# Fitting a nanobody to an AraC family transcriptional regulator

A surface that mixes charged and hydrophobic side chains poses a chemical problem: a binder must cover the nonpolar groups without stranding the neighboring charges away from water or a partner. The largely helical site considered here, on a bacterial transcriptional regulator of the AraC family, is such a surface.

Target sequence: MPRLAERVGLSARHFARLFVSETGVTPAVWVETSRVEAARGLLETSAHAPKQVATRCGFADVNVLRRAFSRHVGITPSEYRKRFRGEA

Starting nanobody: EVQLQESGGGLVQAGGSLRLSCAASGSDVIIINAGWYRQAPGKQREVVAVINFGGSAIYVDSVKGRFTISRDNAKNTVYLQMNSLKPEDTAVYYCNVETASSFDEGEWGKGTLVTVSS

Backbone model:
């Protein structure tokens, strides 16, 4: 959040207000959503292990991925891939 | 290491259009977030538009309705469609992309000059 604000030349507080007014979400949620959507795409198109998915999508580790993914999508990354392939 | 190639700048008359492209290359590159920035002579670099992986975008007020940021995730490419260009849009335009390895600072392109004549 602070580093994104630095790139756009606004204070962190002003930047957060711009994000909420334009997107309806905070910068933190906007960033988390972006990483989860990248992970969802990778789960659909590859057989990468969960650790590789986490690394390539910018998550600190597989547990951070799992928690963020479950919060956003409602199921774990492994369960998502299983359902996407029609194995549920 | 990520390498960026910006293109599409040039000289255009007021009211005209340009489309900027920013192609990212490198091993296993995924663009997470991206944006277009611009810097006019003697001024600070300012945000023009940013876009997340899912296509949600934010624009500075001065370009809303005239500029559209978009992305093609399969090509690792980010675009800026600029319509109804004005002389005050004259600047060097920079692409910034955020990947897993460069998320905090992103990777910057070298810039492409856009000149809008009155």
């Amino acid at each position: 959040m602070p580093r994104l604000a630095e790139r756009v030349g606004l204070s962190a507080r002003h930047f957060a207000r711009l994000f909420v007014s334009e997107t309806g979400v905070t910068p933190a949620v906007w960033v988390e959503t972006s990483r989860v959507e990248a992970a969802r795409g990778l789960l659909e198109t590859s057989a990468h292990a969960p650790k590789q998915v986490a690394t390539r999508c910018g998550f600190a580790d597989v547990n951070v991925l799992r928690r963020a993914f479950s919060r956003h999508v409602g199921i774990t990354p492994s369960e998502y891939r299983k359902r996407f392939r029609g194995e549920a | 290491e990520v390498q960026l190639q910006e293109s599409g700048g040039g000289l255009v008359q007021a009211g005209g259009s340009l489309r900027l492209s920013c192609a990212a290359s490198g091993s296993d590159v995924i663009i997470i977030n991206a944006g277009w920035y611009r810097q006019a002579p003697g001024k600070q670099r300012e945000v023009v538009a940013v876009i997340n992986f899912g296509g949600s975008a934010i624009y500075v007020d001065s370009v809303k309705g005239r500029f559209t940021i978009s992305r093609d995730n399969a090509k690792n490419t980010v675009y800026l469609q600029m319509n109804s260009l004005k002389p005050e849009d004259t600047a060097v335009y920079y692409c910034n992309v955020e990947t897993a390895s460069s998320f905090d600072e992103g990777e910057w392109g070298k810039g492409t000059l856009v000149t809008v004549s009155s």

Residues are numbered sequentially along each chain, without an antibody numbering scheme. All structures, and all judgments of whether a mutation strengthens, weakens or preserves binding, are computed rather than measured.

Initially, the binder's CDR1 loop meets target Trp30, Ser34, Arg35, Arg56 and Cys57. CDR2 spans the surface from target Phe19 to Ala38, while CDR3 and the framework converge on target Arg7. Each design is made from, and compared with, the best so far, called the reference.

Design 1. The predicted effect of N33W+S101G on binding, judged against the starting nanobody, is a large improvement. In CDR1, Asn33 rests on target Trp30 and hydrogen-bonds to Ser34. Tryptophan gives up that bond but reaches target Leu4 and Arg7 as well as Trp30, and binder Asn52 gains a hydrogen bond to the Trp30 backbone. CDR3 position 101 makes no lasting contact in either form. Greater burial at position 33 is a plausible explanation, although the mutations are not separated. This design becomes the reference.

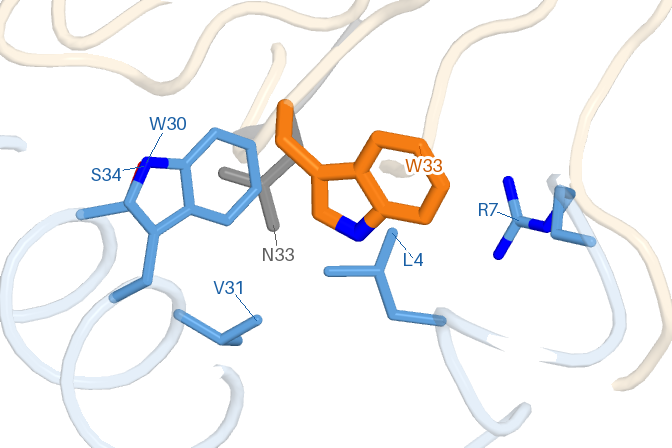
N33W beside target Leu4, Arg7, Trp30 and Ser34, with the old side chain gray, the new one orange and target residues blue. Throughout, dashed lines are the polar contacts of just the one model drawn; the text follows the consensus of the predictions, so the two can differ.

Design 2. Should the binder carry N52G+I58K, its predicted affinity falls sharply. Both positions lie in CDR2. Glycine removes the amide that bonds to the backbone of target Trp30, and lysine puts a charge where Ile58 lies against target Leu18, Phe19, Glu22 and Thr23. Either could be costly, but the variant cannot be placed reliably on the target, so its contacts are unknown. The reference stands.

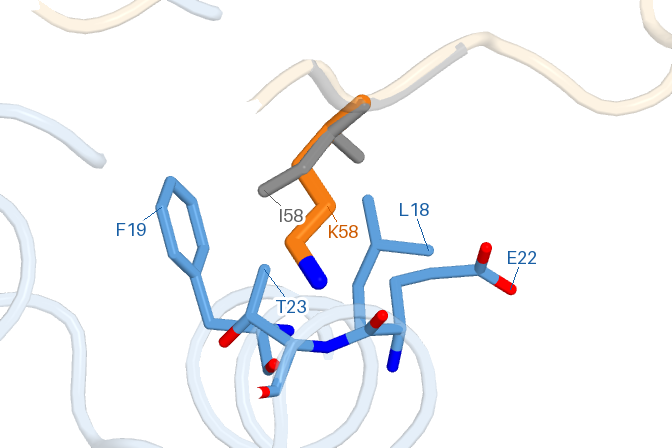
I58K, with the variant laid onto the reference pose, near target Leu18, Phe19, Glu22 and Thr23.

Design 3. I58K+E105S is expected to lower affinity. Lys58 keeps target Phe19 and Thr23 but exchanges Leu18 and Glu22 for Trp30, while CDR3 position 105 loses its backbone hydrogen bond to target Arg7. The binder shifts, breaking the salt bridge between its Asp28 and target Arg56. Lysine may suit this largely nonpolar patch poorly, though E105S could contribute. Neither mutation is kept.

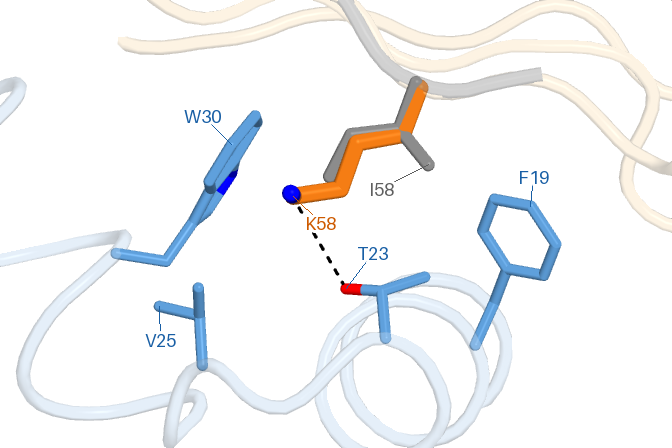
I58K, with the old binder laid onto the new pose, near target Phe19, Thr23 and Trp30.

Design 4. Consider F103G, which is predicted to help binding. Phe103 in CDR3 has no persistent partner, and glycine only grazes target Arg7. Next door, however, binder Asp104 gains packing and a salt bridge with target Arg3, although binder Glu105 loses its backbone bond to Arg7. Removing a bulky ring and freeing the backbone probably lets the loop settle more favorably. This design becomes the reference.

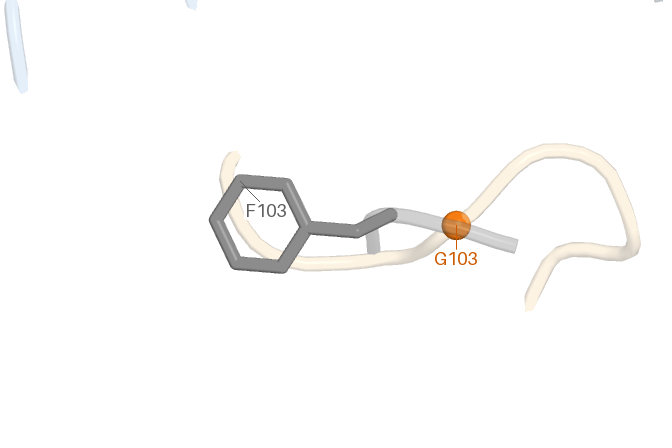
F103G, with no target residue close enough to be drawn.

Design 5. On this prediction, E98Y+G106K would make binding weaker. In CDR3, Glu98 forms a salt bridge with target Arg7, whereas tyrosine offers a hydrogen bond to target Arg35. Binder position 106 remains at the fringe of Arg7. Both mutations make the loop more positive beside target arginines, a likely reason for the loss. Both are discarded.

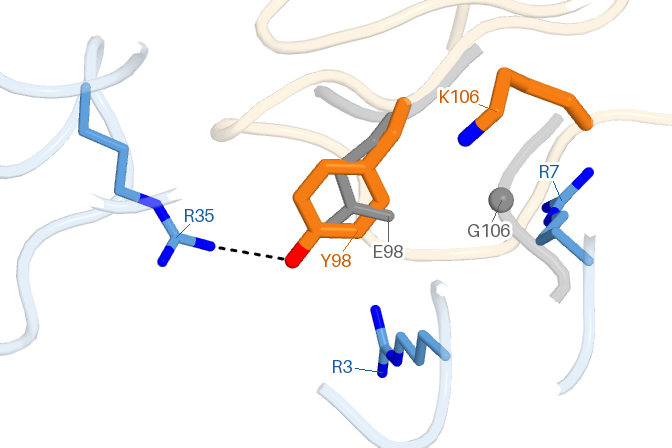
E98Y+G106K near target Arg3, Arg7 and Arg35.

Design 6. The computed effect of G103Q+D104H is a reduction in binding. Gln103 merely brushes target Pro2 and Arg7. His104 loses the aspartate's salt bridge to target Arg3 and its backbone hydrogen bond to Arg7. New contacts elsewhere, including a backbone bond from binder Val97 to Arg7, apparently fail to compensate. The reference is unchanged.

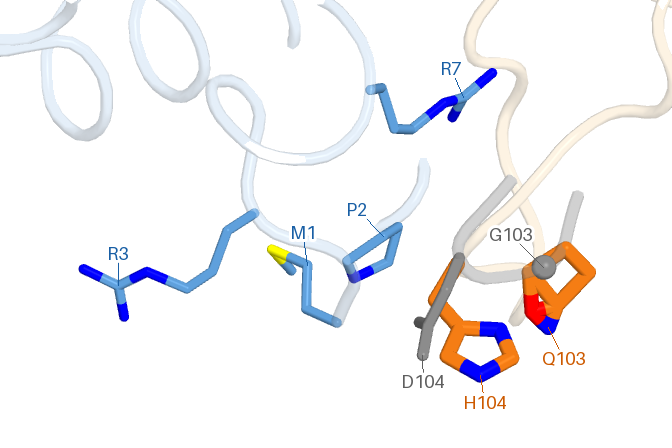
G103Q+D104H near target Pro2, Arg3 and Arg7.

Design 7. Should the binder carry N96T+D104W, its affinity is expected to fall. Asn96 in CDR3 hydrogen-bonds to target Arg7, which threonine scarcely reaches. Trp104 leans on Arg7 but lacks both the backbone bond to it and the salt bridge to target Arg3. Packing alone seems a poor substitute for polar bonds around these arginines, and the pair is dropped.

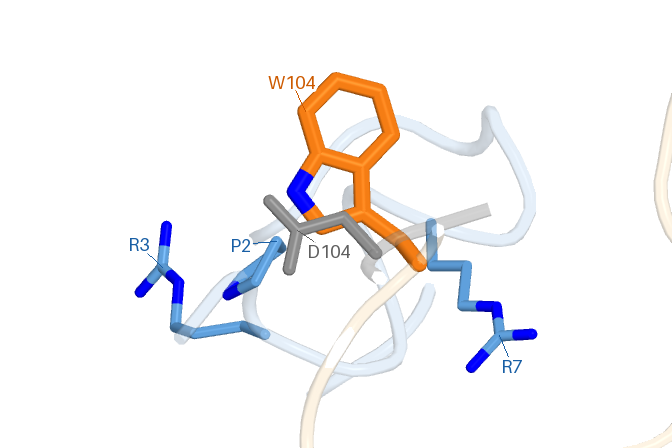
D104W near target Pro2, Arg3 and Arg7.

Design 8. F53P is expected to lower affinity greatly. At this CDR2 position, proline still touches target Ser34, Glu37 and Ala38, but the backbone hydrogen bond to Ser34 disappears. So do the bonds from binder Ile32 to target Ser34 and from binder Asn52 to target Trp30. Proline has no amide hydrogen and restricts the backbone, which probably disrupts this whole network. Phe53 stays.

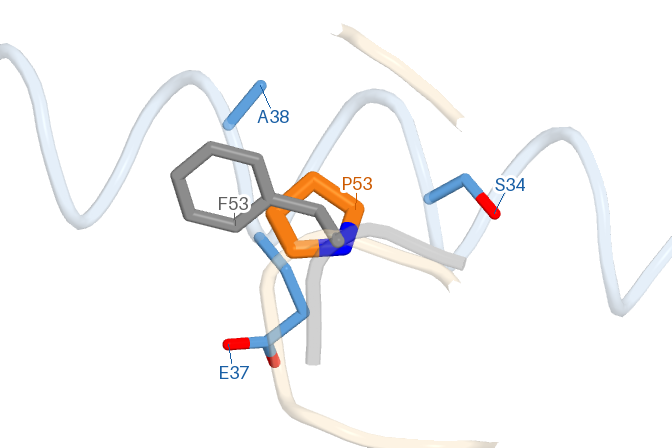
F53P against target Ser34, Glu37 and Ala38.

Design 9. Take I32V+I58L, which is predicted to hurt binding. In CDR1, the shorter Val32 keeps the backbone bond to target Ser34 and adds packing there, but no longer reaches target Cys57. Leu58 meets the same residues as isoleucine. The lost reach may matter, as may altered branching at position 58. Neither change is carried forward.

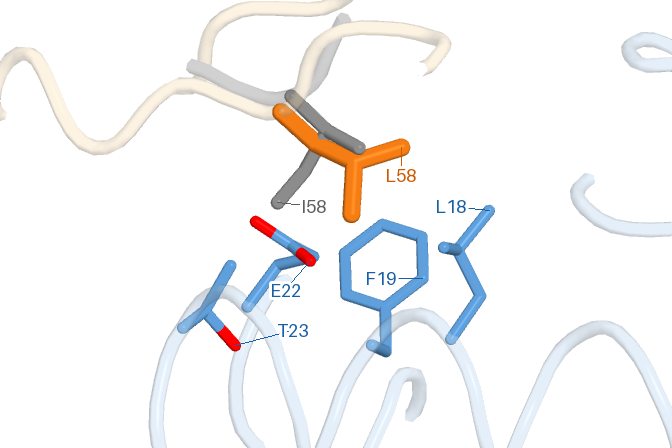
I58L against target Leu18, Phe19, Glu22 and Thr23.

Design 10. On this prediction, W33Y+I58F would make binding stronger. Tyr33 retains target Leu4 and Trp30 and trades Arg7 for Val31. Phe58 retains target Leu18, Phe19 and Glu22 and trades Thr23 for Phe15. Each position thus acquires a more hydrophobic neighbor, which plausibly suits an aromatic ring, though neither mutation can be credited alone. This design becomes the reference.

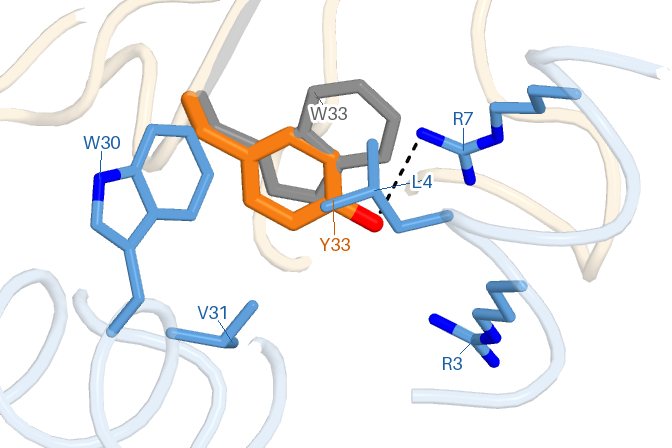
W33Y among target Leu4, Arg7, Trp30 and Val31.

Design 11. The predicted effect of F58K is a large reduction in binding. Lysine forms a salt bridge with target Glu22 but loses Phe15. The pose shifts, separating binder framework residues Tyr37 and Val47 from target Arg7 and Val8. This single mutation suggests that an ion pair cannot repay the loss of aromatic packing here. Phe58 is retained.

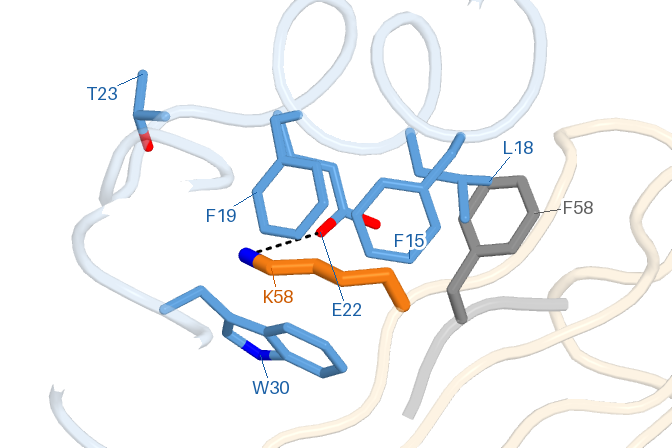
F58K near target Phe15, Leu18, Phe19 and Glu22.

Design 12. Should the binder carry D28E+Y33N, its modelled affinity falls. Glu28 in CDR1 preserves the salt bridge to target Arg56. Asn33 hydrogen-bonds to target Ser34 and touches Met1 and Trp30, but gives up Leu4 and Val31. That lost hydrophobic contact is the likelier cause. The reference stands.

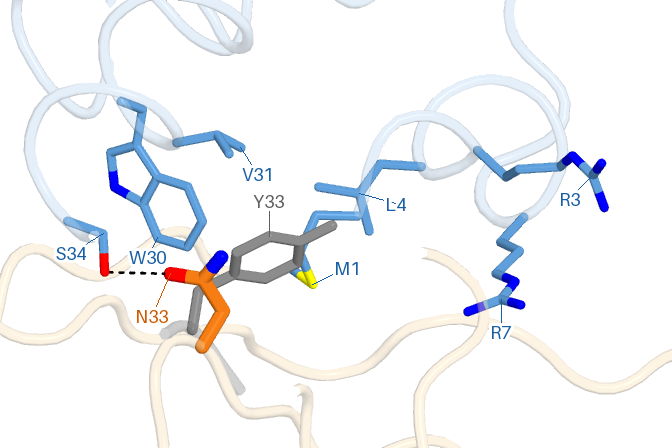
Y33N near target Met1, Leu4, Trp30, Val31 and Ser34.

Design 13. S56N+D104Y is expected to leave affinity about the same. In CDR2, Asn56 keeps a backbone bond to target Trp30 and adds a bond to the backbone of target Thr23. Tyr104 replaces the salt bridge to target Arg3 with packing on Arg3 and Glu6 and a hydrogen bond to Glu6. Unlike histidine and tryptophan, it preserves the backbone bond to target Arg7, which may explain the tolerance. With no clear gain, the reference remains.

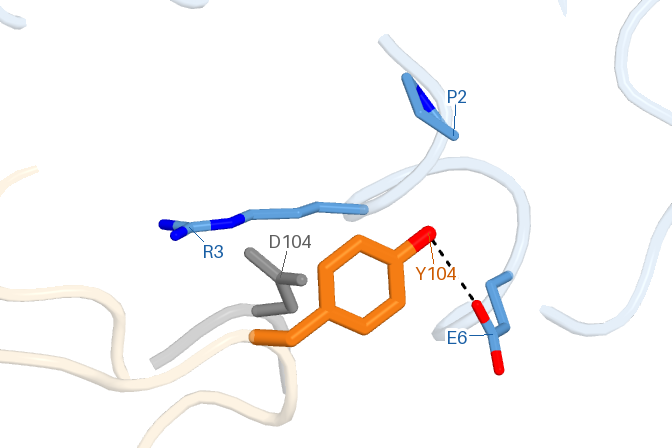
D104Y near target Pro2, Arg3 and Glu6.

Design 14. Consider I32M+G106E, which is predicted to hurt binding severely. Met32 keeps the backbone bond to target Ser34, but its packing moves from Ser34 to Ala38. Glu106, like glycine, hardly meets target Arg7. Elsewhere, binder Ile30 leaves target Arg56, and binder Glu98 loses a salt bridge to target Arg35. Either mutation might unsettle its loop, but the contacts do not show which. Both are set aside.

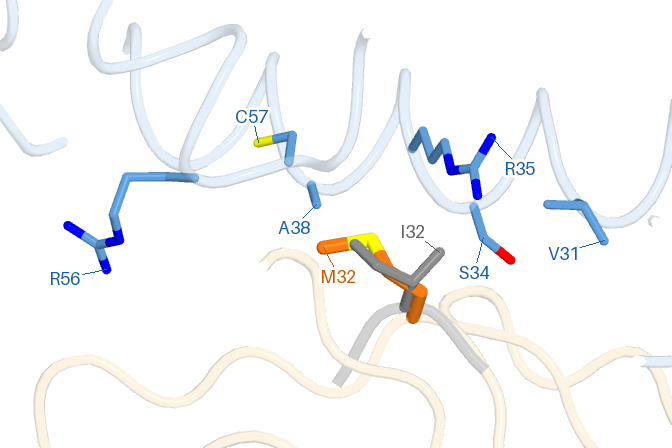
I32M among target Ser34, Arg35, Ala38 and Cys57.

Design 15. On this prediction, D28E alone would make binding essentially no different. Both acids lie against target Arg56 and form a salt bridge with it, so the extra methylene appears to be tolerated. This points to Y33N as the source of the loss in design 12. The reference keeps Asp28.

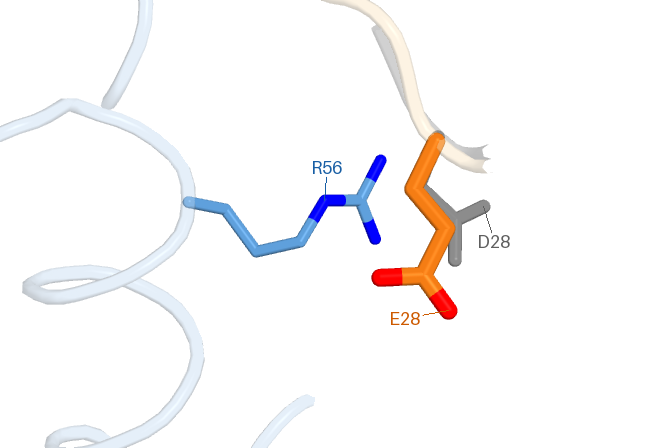
D28E beside target Arg56.

Design 16. The computed effect of Y33N+S56T is a reduction in binding. Asn33 again exchanges target Leu4 and Val31 for Met1 and a bond to Ser34. Thr56 keeps the backbone bond to target Trp30 and rests on Thr23 and Trp30, but loses the serine's side-chain hydrogen bond. The result fits a preference for an aromatic residue at position 33, although threonine may share the cost. Neither mutation is adopted.

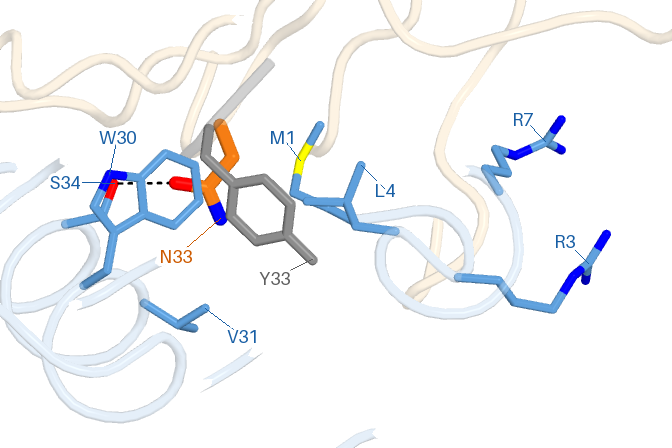
Y33N beside target Met1, Leu4, Trp30, Val31 and Ser34.

Design 17. Should the binder carry I32L+V50G, its predicted affinity falls steeply. Leu32 keeps the backbone bond to target Ser34 but no longer packs against it. In CDR2, Gly50 nearly abandons target Trp30, although binder Phe58 now reaches that residue. The bridge from binder Glu98 to target Arg35 is also lost. A gap beside Trp30 and a poorer fit at position 32 could both contribute. The reference holds.

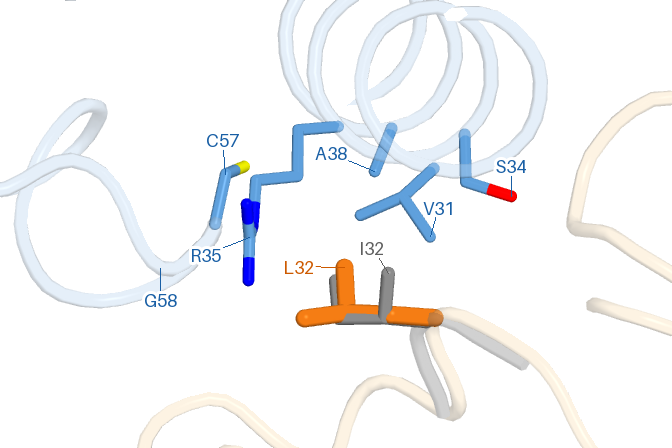
I32L among target Ser34, Arg35 and Cys57.

Design 18. F58A+A100G is expected to lower affinity. Ala58 still meets target Phe19 and Glu22 but falls short of Phe15 and Leu18. In CDR3, Gly100 replaces packing on target Arg56 with glancing contacts, and binder Glu98 again loses its bridge to target Arg35. Both truncations probably reduce buried surface, and neither is kept.

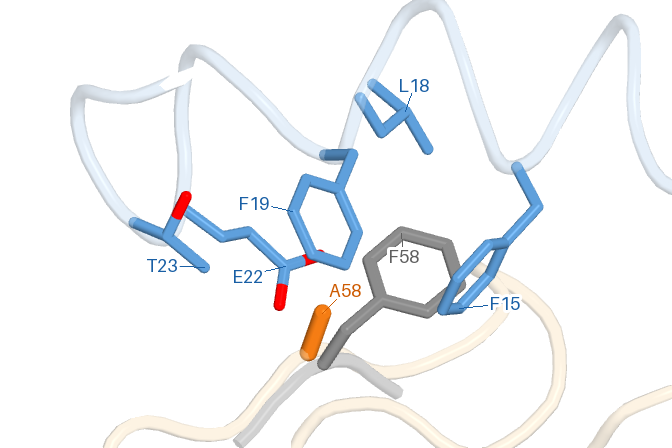
F58A near target Phe15, Leu18, Phe19 and Glu22.

The best overall is design 10, which carries N33Y+I58F+S101G+F103G relative to the start. It is predicted to bind far better than the starting nanobody, and its interface is modelled with confidence.

Final sequence: EVQLQESGGGLVQAGGSLRLSCAASGSDVIIIYAGWYRQAPGKQREVVAVINFGGSAFYVDSVKGRFTISRDNAKNTVYLQMNSLKPEDTAVYYCNVETAGSGDEGEWGKGTLVTVSS

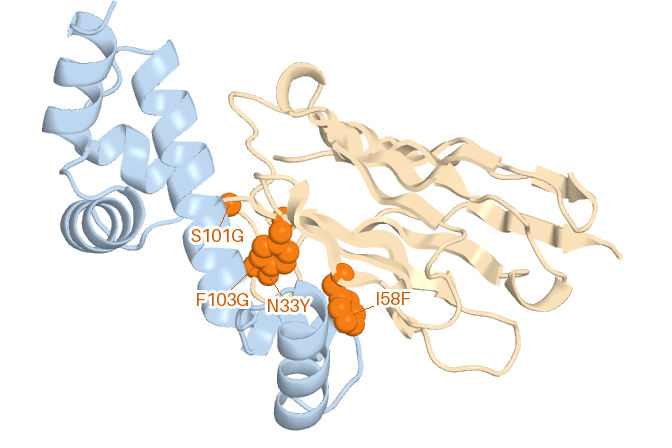
The final complex, with the target pale blue, the binder pale orange and side chains that differ from the start as orange spheres.

For this target, the predictions favor aromatic side chains on the hydrophobic patches: binder Tyr33 against target Leu4, Trp30 and Val31, and binder Phe58 against target Phe15, Leu18 and Phe19. They favor keeping binder Ile32, Val50, Asn52 and Phe53, which supply packing and hydrogen bonds around target Trp30 and Ser34. The target's arginines appear best served by acids at binder positions 28 and 98, an amide at 96 and a backbone hydrogen bond from 104, with glycine at 103.

The clearest things to avoid in the binder are proline at 53 and lysine at 58, followed by asparagine at 33. Replacing Ile32, shrinking contact residues to glycine or alanine, and making CDR3 more positive also accompany weaker predicted binding, although that evidence comes from paired mutations.